Researcher: The target is an ester cyclase from a Chloroflexota bacterium: MSAQANAALAHKIYQLFNENKLDAVLALATEDVEIILVPCGQTFHGREGFREFMESFKRAFPDILITDIIHQIATDDAVVNEFKASGAHTGPLMTPVIKLPPTGRTVGFTACEVWEIRDGKLAILRNYQDVAGILRQLGVSV

The starting nanobody, numbered sequentially along its chain, is: DVQLVESGGGLVQPGGSLRLSCAASESISGILALAWYRQGPGEQRELVAVITSGGRTRYADSVKGRFTISRDNAKNMVYLLMSNLRPEDTAVYYCNRYEGEPWGQGTQVTVSS

Predicted complex (target, then binder):
Amino acid sequence: MSAQANAALAHKIYQLFNENKLDAVLALATEDVEIILVPCGQTFHGREGFREFMESFKRAFPDILITDIIHQIATDDAVVNEFKASGAHTGPLMTPVIKLPPTGRTVGFTACEVWEIRDGKLAILRNYQDVAGILRQLGVSV
Amino acid sequence: DVQLVESGGGLVQPGGSLRLSCAASESISGILALAWYRQGPGEQRELVAVITSGGRTRYADSVKGRFTISRDNAKNMVYLLMSNLRPEDTAVYYCNRYEGEPWGQGTQVTVSS
Repeated sequence: MSAQANAALAHKIYQLFNENKLDAVLALATEDVEIILVPCGQTFHGREGFREFMESFKRAFPDILITDIIHQIATDDAVVNEFKASGAHTGPLMTPVIKLPPTGRTVGFTACEVWEIRDGKLAILRNYQDVAGILRQLGVSV
Repeated sequence: DVQLVESGGGLVQPGGSLRLSCAASESISGILALAWYRQGPGEQRELVAVITSGGRTRYADSVKGRFTISRDNAKNMVYLLMSNLRPEDTAVYYCNRYEGEPWGQGTQVTVSS
């Protein structure tokens, strides 16, 4: 797949995430997709795991939106996306390393995702987030 | 940085309509979420409407059914069509990326009898 097509795939997936069209996102991933949430040491396997990954953010931040792709590097088989997102912390934030009841605070996210593309579909996603920045905005001392 | 300039405000009678425009200095096609906000006299700025790049919209309860947000990526424009206006809608209206900065000057909407 061309670098241009892979860059467009990333934009489409983020657009569909914002629209809560999660089934459409899953259709753009391989059946054996692997999602690695690096700061939390979690791996989500397959399309069901990918759904759980996305839903965990939407549970904590039901109004979450990915607002900007601020930097993107694409090749024939990979994309690196640096992006901003934001949302209000009105649901529980539950990860293996953080258990935080709703604070009501709005947070801005900065994240970098490294994608591997196979047959025009997302096959591996590694997510790197500014967790310290998120925790400070939520009122947690870091 | 994309500059966003609001216009189209004015004086209107209750029940009237007004269309606000927001002109962007650069392409908005890559901006995944754009929004209108408003700030009434002595009040905090509040979210009015959001539109995603895919066209999903979200509205504050106070304006739902009366206001429509839209975007025209080809013209680099965001619009807010306001209908059935009420005195409570009197405010300075701002366009921005969803939860973005900085803020422009805004456009004044005044609804009075």

Modeller: Every structure and binding effect here is computed, not measured.

Researcher: Does the binder hold the target more tightly with Ile31→Thr and Ser53→Asn?

Modeller: No, predicted binding is much weaker. Ile31 in CDR1 only grazes target Thr67 and Asp68, as Ser53 in CDR2 does target Gln15 and Glu19. The variant has no reliable binding pose, and such faint contacts don't explain why. The starting sequence remains the working design.

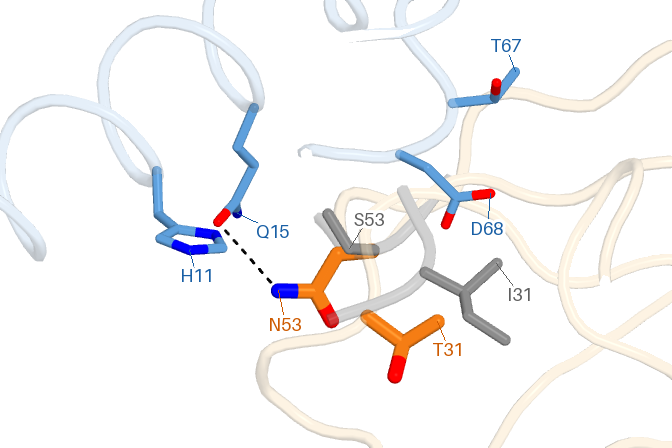
Ile31→Thr and Ser53→Asn, with old side chains gray, new ones orange, and target His11, Gln15, Thr67 and Asp68 blue. Each close-up shows one of several predicted models, with close polar atoms joined by dashes; the description keeps to bonds found in a majority of the models.

Researcher: Is the binder improved by Ala33→Gly with Gly54→Arg?

Modeller: It appears not; modelled binding worsens sharply. Ala33 in CDR1 rests against target Leu65, and the backbone of Gly54 in CDR2 hydrogen-bonds to target Glu19. The variant cannot be placed with confidence. Losing the methyl group, adding arginine's bulk, or both could be responsible.

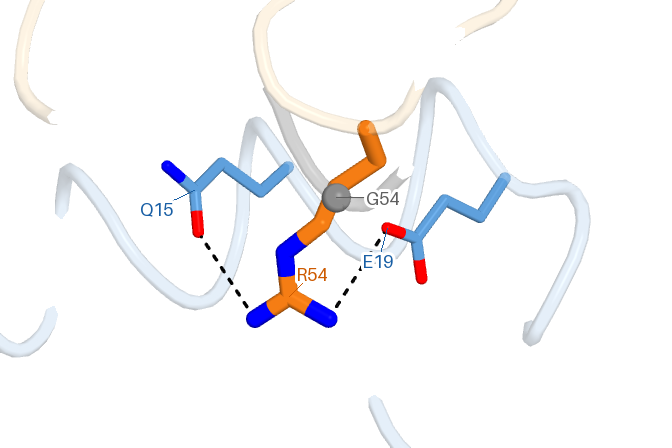
Gly54→Arg beside target Gln15 and Glu19.

Researcher: What impact does Gly54→Ser alone have on binding strength?

Modeller: Predicted strength decreases. With no dependable pose, the fate of the backbone bond to target Glu19 is unknown. Serine is small, but its polar side chain may fit poorly this close to the target's helix.

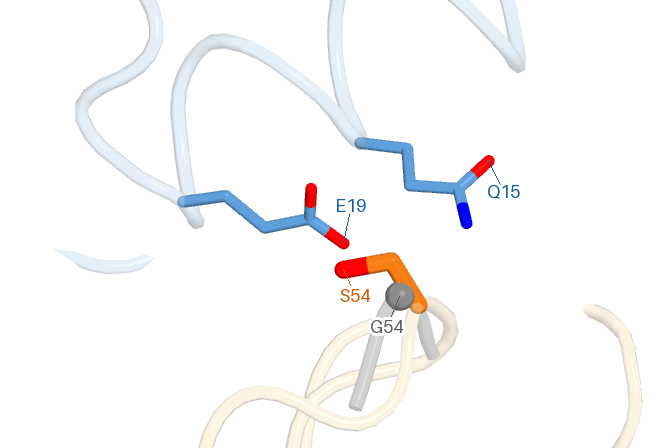
Gly54→Ser laid onto the working design's pose, near target Gln15 and Glu19.

Researcher: Is Leu32→Tyr with Ala33→Val a favourable change?

Modeller: No, it is predicted to be unfavourable. Leu32 in CDR1 nestles against target His11, Ile66 and Thr67, and its backbone pairs with that of Thr67. Binder Ala33 lies on target Leu65. Both replacements add bulk and the pose becomes uncertain, which suggests limited room here.

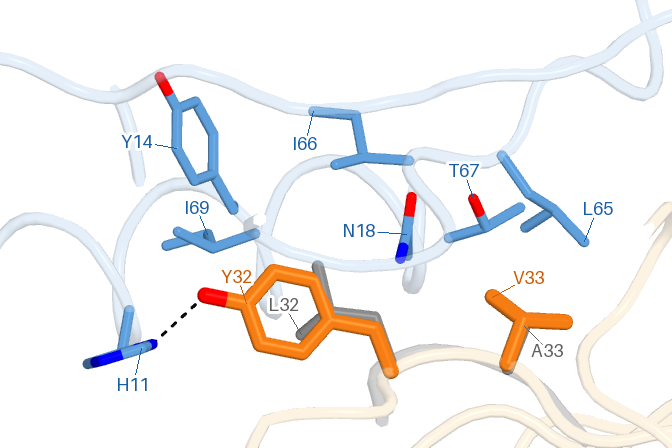
Leu32→Tyr and Ala33→Val among target His11, Tyr14, Leu65, Ile66 and Thr67.

Researcher: How would you rate Leu32→Gly?

Modeller: Most likely very harmful, going by the prediction. No convincing complex emerges. Glycine removes the side chain that covers target His11, Ile66 and Thr67, and its flexibility may loosen the backbone pairing. As the only replacement, it points to binder Leu32 as an anchor.

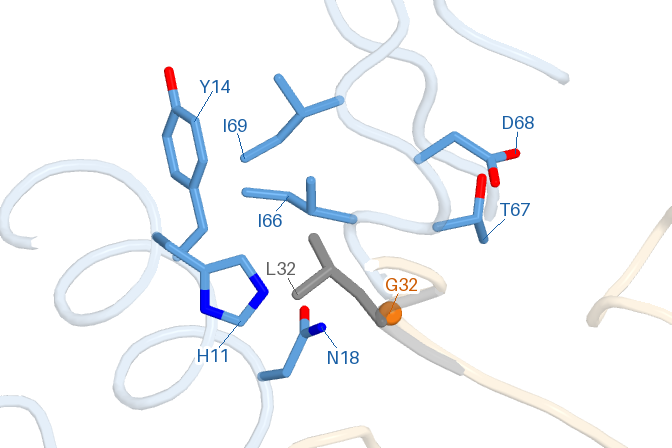
Leu32→Gly laid onto the working design's pose, with target His11, Ile66, Thr67 and Ile69.

Researcher: Do Leu32→Arg and Gly54→Asp compromise recognition of the target?

Modeller: Yes, computed recognition is badly compromised, with no trustworthy pose. Arginine would put a charge where leucine meets target Ile66, while aspartate would bring a negative charge toward target Glu19. Either could hurt, and this design doesn't separate them.

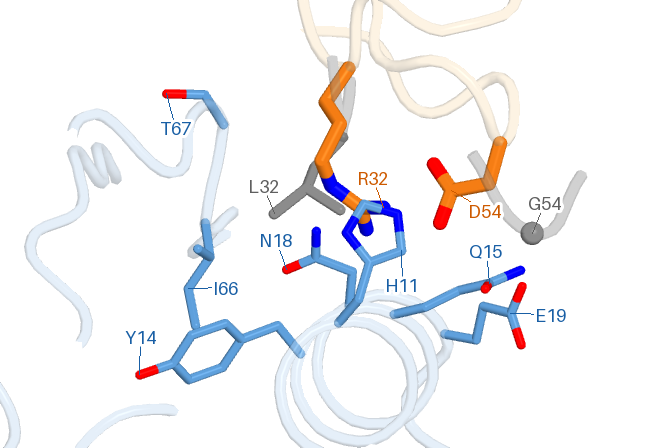
Leu32→Arg and Gly54→Asp near target His11, Glu19, Ile66 and Thr67.

Researcher: Does the variant with Leu32→Glu and Ala33→Arg bind more tightly?

Modeller: No, binding is expected to be far weaker. Two nonpolar binder residues that cover the target strand from Leu65 to Thr67 become charged, and the binder's placement is unresolved. Burying those charges would probably be costly.

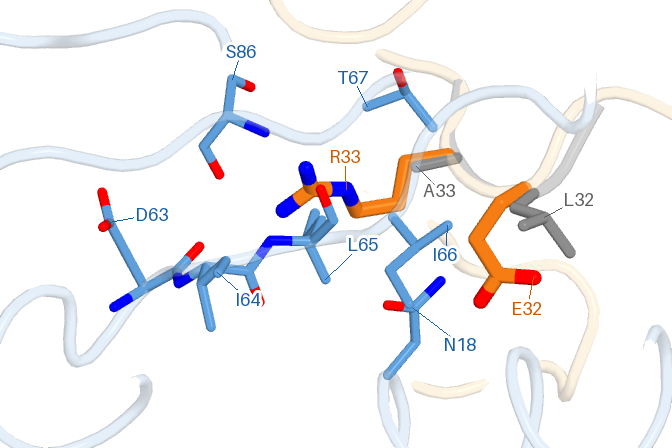
Leu32→Glu and Ala33→Arg laid onto the working design's pose, along target Leu65, Ile66 and Thr67.

Researcher: Is the binder improved by Gly54→Arg on its own?

Modeller: It appears not; predicted binding worsens greatly. The pose is uncertain even with binder Ala33 intact, so arginine is enough to do the damage. It might have paired with target Glu19, but the backbone already reaches that residue, perhaps leaving no space for a long side chain.

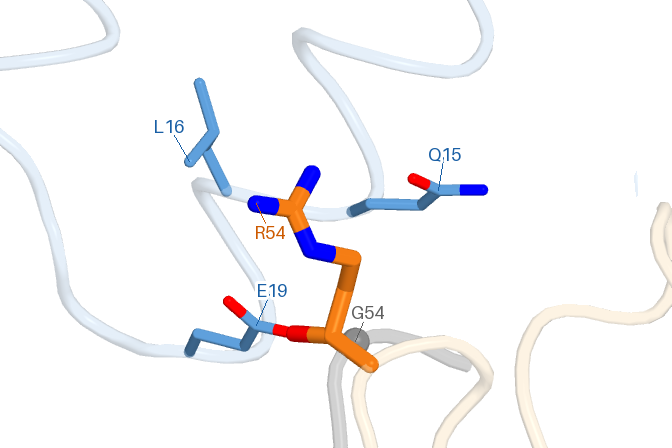
Gly54→Arg with target Gln15, Leu16 and Glu19.

Researcher: What is the impact of Gly30→Asn together with Arg56→Ser?

Modeller: Computed binding strength increases greatly, and this becomes the working design. In CDR1, Gly30 hardly reaches target His11, whereas Asn30 hydrogen-bonds to it and pairs backbone to backbone with target Ile69. Binder Leu32 now also contacts Ile69, and binder Ala33 gains packing and a backbone bond with target Thr67.

In CDR2, Arg56 bonds to the backbone of target Asn18 and leans on Glu19, while Ser56 hydrogen-bonds directly to that glutamate. Longer pairing along the target strand and a compact donor at the helix may both help, but the credit can't be divided.

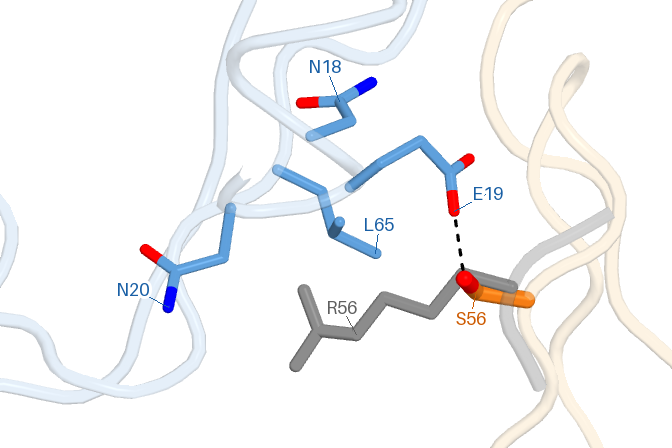
Arg56→Ser near target Asn18, Glu19, Asn20 and Leu65.

Researcher: Is Val50→Phe favourable for binding?

Modeller: No, the prediction is strongly unfavourable. Val50 in CDR2 skims target Leu65, and phenylalanine does pack against it, while binder Glu99 gains a hydrogen bond to target Ser86. However, binder Ser56 loses its bond to target Glu19, and binder Arg58 loses its packing and hydrogen bond with target Asp63. The ring may wedge CDR2 away from its partners.

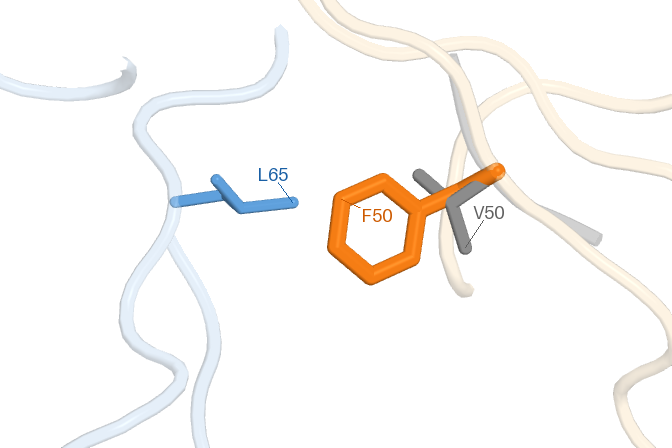
Val50→Phe next to target Leu65.

Researcher: Rate Arg58→Tyr combined with Glu99→Thr.

Modeller: Most likely harmful, as modelled. Arg58 in CDR2 bonds to the backbone of target Asp63 and lies against Asp63 and Leu65; tyrosine keeps no stable contact. In CDR3, Thr99 retains glutamate's packing on target Ser86 and adds a hydrogen bond to it.

Binder Arg97 and Tyr98 gain contacts with target Asp68 and Asp63, respectively, while binder Ala33 loses its backbone bond to target Thr67. Removing Arg58 is a plausible cause, though it isn't tested alone.

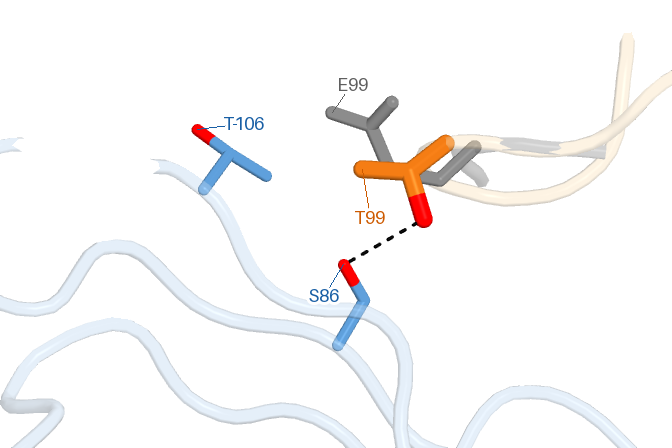
Glu99→Thr with target Ser86 and Thr106.

Researcher: Does Tyr98→His compromise recognition?

Modeller: Yes, predicted recognition suffers. Tyr98 in CDR3 covers target Leu65 and Thr67. Histidine instead bonds to target Asp68 and touches Lys84. Meanwhile, binder Asn30 loses its bonds to target His11 and Ile69, and binder Leu32 its backbone bond to target Thr67. The smaller, more polar ring seems to find new partners at the expense of CDR1's alignment.

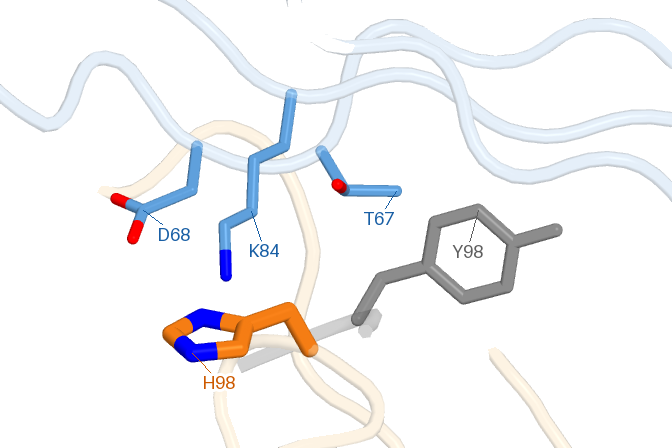
Tyr98→His with the old binder laid onto the new pose, near target Thr67, Asp68 and Lys84.

Researcher: Does Tyr98→Phe make binding tighter?

Modeller: No, computed binding is essentially unchanged, so tyrosine stays. Phenylalanine still covers target Leu65 and Thr67 and also meets Ser86, although binder Ala33 loses its backbone bond to target Thr67. The six-membered aromatic ring apparently matters more than the hydroxyl.

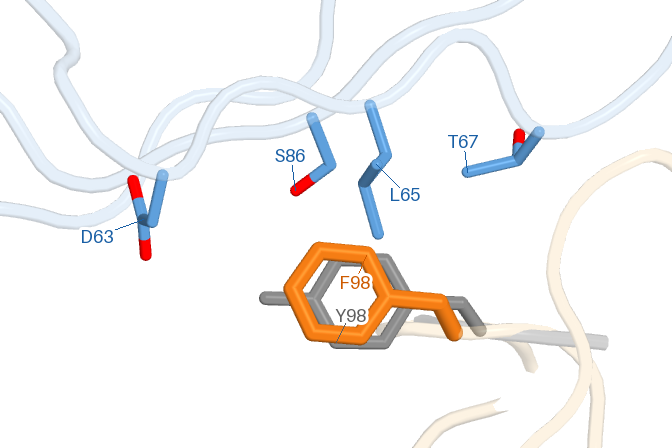
Tyr98→Phe among target Asp63, Leu65, Thr67 and Ser86.

Researcher: Is the working design improved by Leu32→Ser and Gly54→Ser?

Modeller: It appears not; predicted binding falls steeply, leaving no credible pose. Binder Leu32 now sits against target Tyr14, Ile66, Thr67 and Ile69, a largely hydrophobic patch that serine would cover poorly. Gly54→Ser, beside target Glu19, is already unfavourable alone in the starting design, so both may contribute.

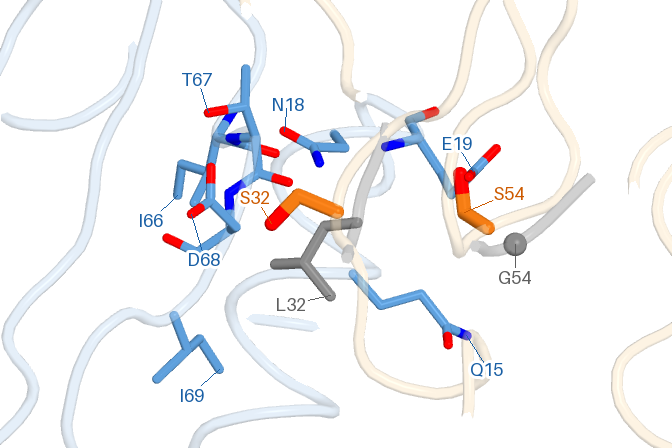
Leu32→Ser and Gly54→Ser laid onto the working design's pose, with target Glu19, Ile66, Thr67 and Ile69.

Researcher: What does Ser53→Gln do to binding strength?

Modeller: Modelled strength decreases sharply. Serine just brushes target Gln15, and glutamine makes only glancing contact with target His11, Gln15 and Glu19. Binder Asn30 now rests on target His11 but loses its hydrogen bonds to His11 and Ile69, and binder Ala33 leaves target Leu65. The longer side chain may disturb neighbouring CDR1.

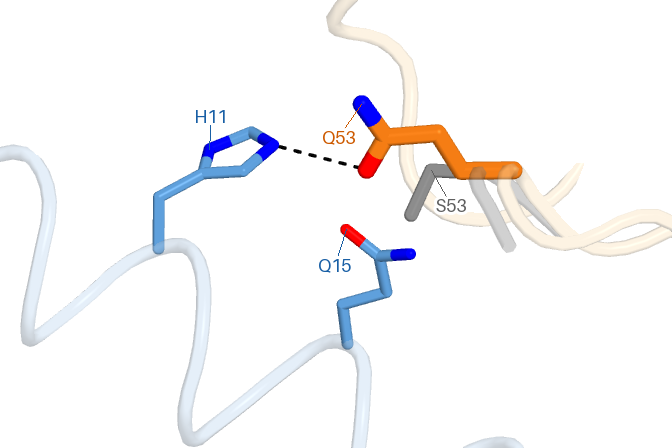
Ser53→Gln beside target His11 and Gln15.

Researcher: Would Glu99→Ile be a favourable replacement?

Modeller: Yes, it is predicted to be favourable, and it joins the working design. Glutamate packs only against target Ser86, while isoleucine spreads across Ser86, Gly87 and Thr106. Binder Arg97 gains packing on target Asp68 and binder Tyr98 bonds to the backbone of target Asp63, though binder Ala33 loses its backbone bond to target Thr67. A nonpolar side chain probably suits this uncharged patch better than a carboxylate.

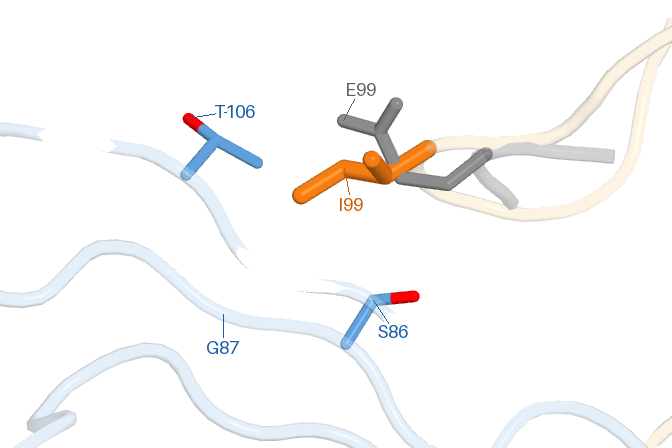
Glu99→Ile with target Ser86, Gly87 and Thr106.

Researcher: How do you rate Ser53→Ala with Arg97→Tyr?

Modeller: Harmful to predicted binding, most likely. Alanine, like serine, scarcely meets target Gln15. In CDR3, tyrosine keeps arginine's packing against target Asp68 but cannot form its salt bridge. Binder Ala33 regains its backbone bond to target Thr67, while binder Asn30 loses packing on target Ile69. The missing charge pair is the likelier cause, but neither replacement is isolated.

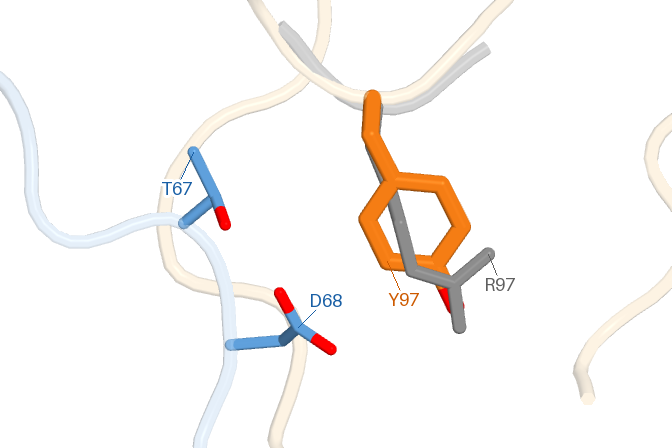
Arg97→Tyr near target Thr67 and Asp68.

Researcher: Do Gly54→Ala and Ile99→Met compromise recognition?

Modeller: No, computed recognition improves, and both are kept. Ala54 packs against target Glu19 in place of glycine's backbone bond, and binder Ser53 gains a hydrogen bond to target Gln15. Met99 covers the same target residues as isoleucine: Ser86, Gly87 and Thr106. A methyl group seems to fit at binder position 54 where serine and arginine fare poorly, although either replacement could account for the gain.

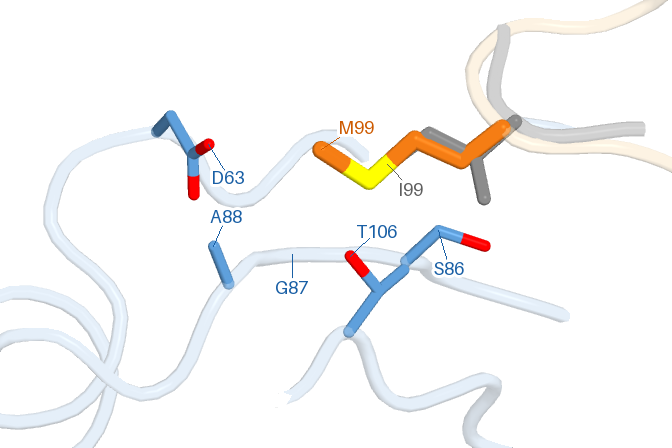
Ile99→Met among target Asp63, Ser86, Gly87, Ala88 and Thr106.

Researcher: Which design is best overall?

Modeller: The one carrying Gly30→Asn, Gly54→Ala, Arg56→Ser and Glu99→Met. It is predicted to bind far better than the start, with a confidently modelled interface: DVQLVESGGGLVQPGGSLRLSCAASESISNILALAWYRQGPGEQRELVAVITSAGSTRYADSVKGRFTISRDNAKNMVYLLMSNLRPEDTAVYYCNRYMGEPWGQGTQVTVSS

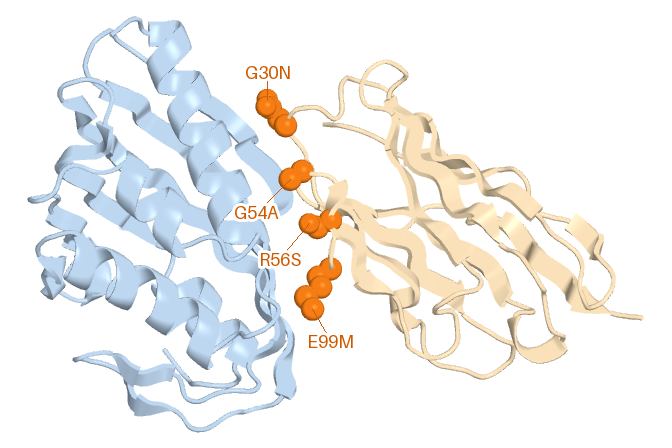
The whole final complex, with the target pale blue, the binder pale orange and side chains that differ from the start as orange spheres.

Researcher: What does this target want from a binder?

Modeller: The predictions favour a CDR1 that pairs its backbone with the target strand at Thr67 and Ile69. Binder Leu32 supplies the hydrophobic anchor, with a small Ala33 beside it and Asn30 bonding to target His11.

In CDR2, they favour compact residues facing the target helix. Binder Thr52 and Ser56 hydrogen-bond to target Glu19, binder Ala54 rests against it, and binder Ser53 bonds to target Gln15.

In CDR3, they favour a positive Arg97 opposite target Asp68, tyrosine or phenylalanine at 98 over target Leu65 and Thr67, and methionine or isoleucine at 99 over target Ser86, Gly87 and Thr106.

They argue against removing the binder's Leu32 side chain, and against phenylalanine at 50, glutamine at 53, serine or arginine at 54, and histidine at 98. Charges at 32 or 33 and the loss of Arg58 or Arg97 also look risky, though that evidence comes only from paired replacements. A new local contact is not expected to help if it costs the hydrogen bonds that hold the loops against the target.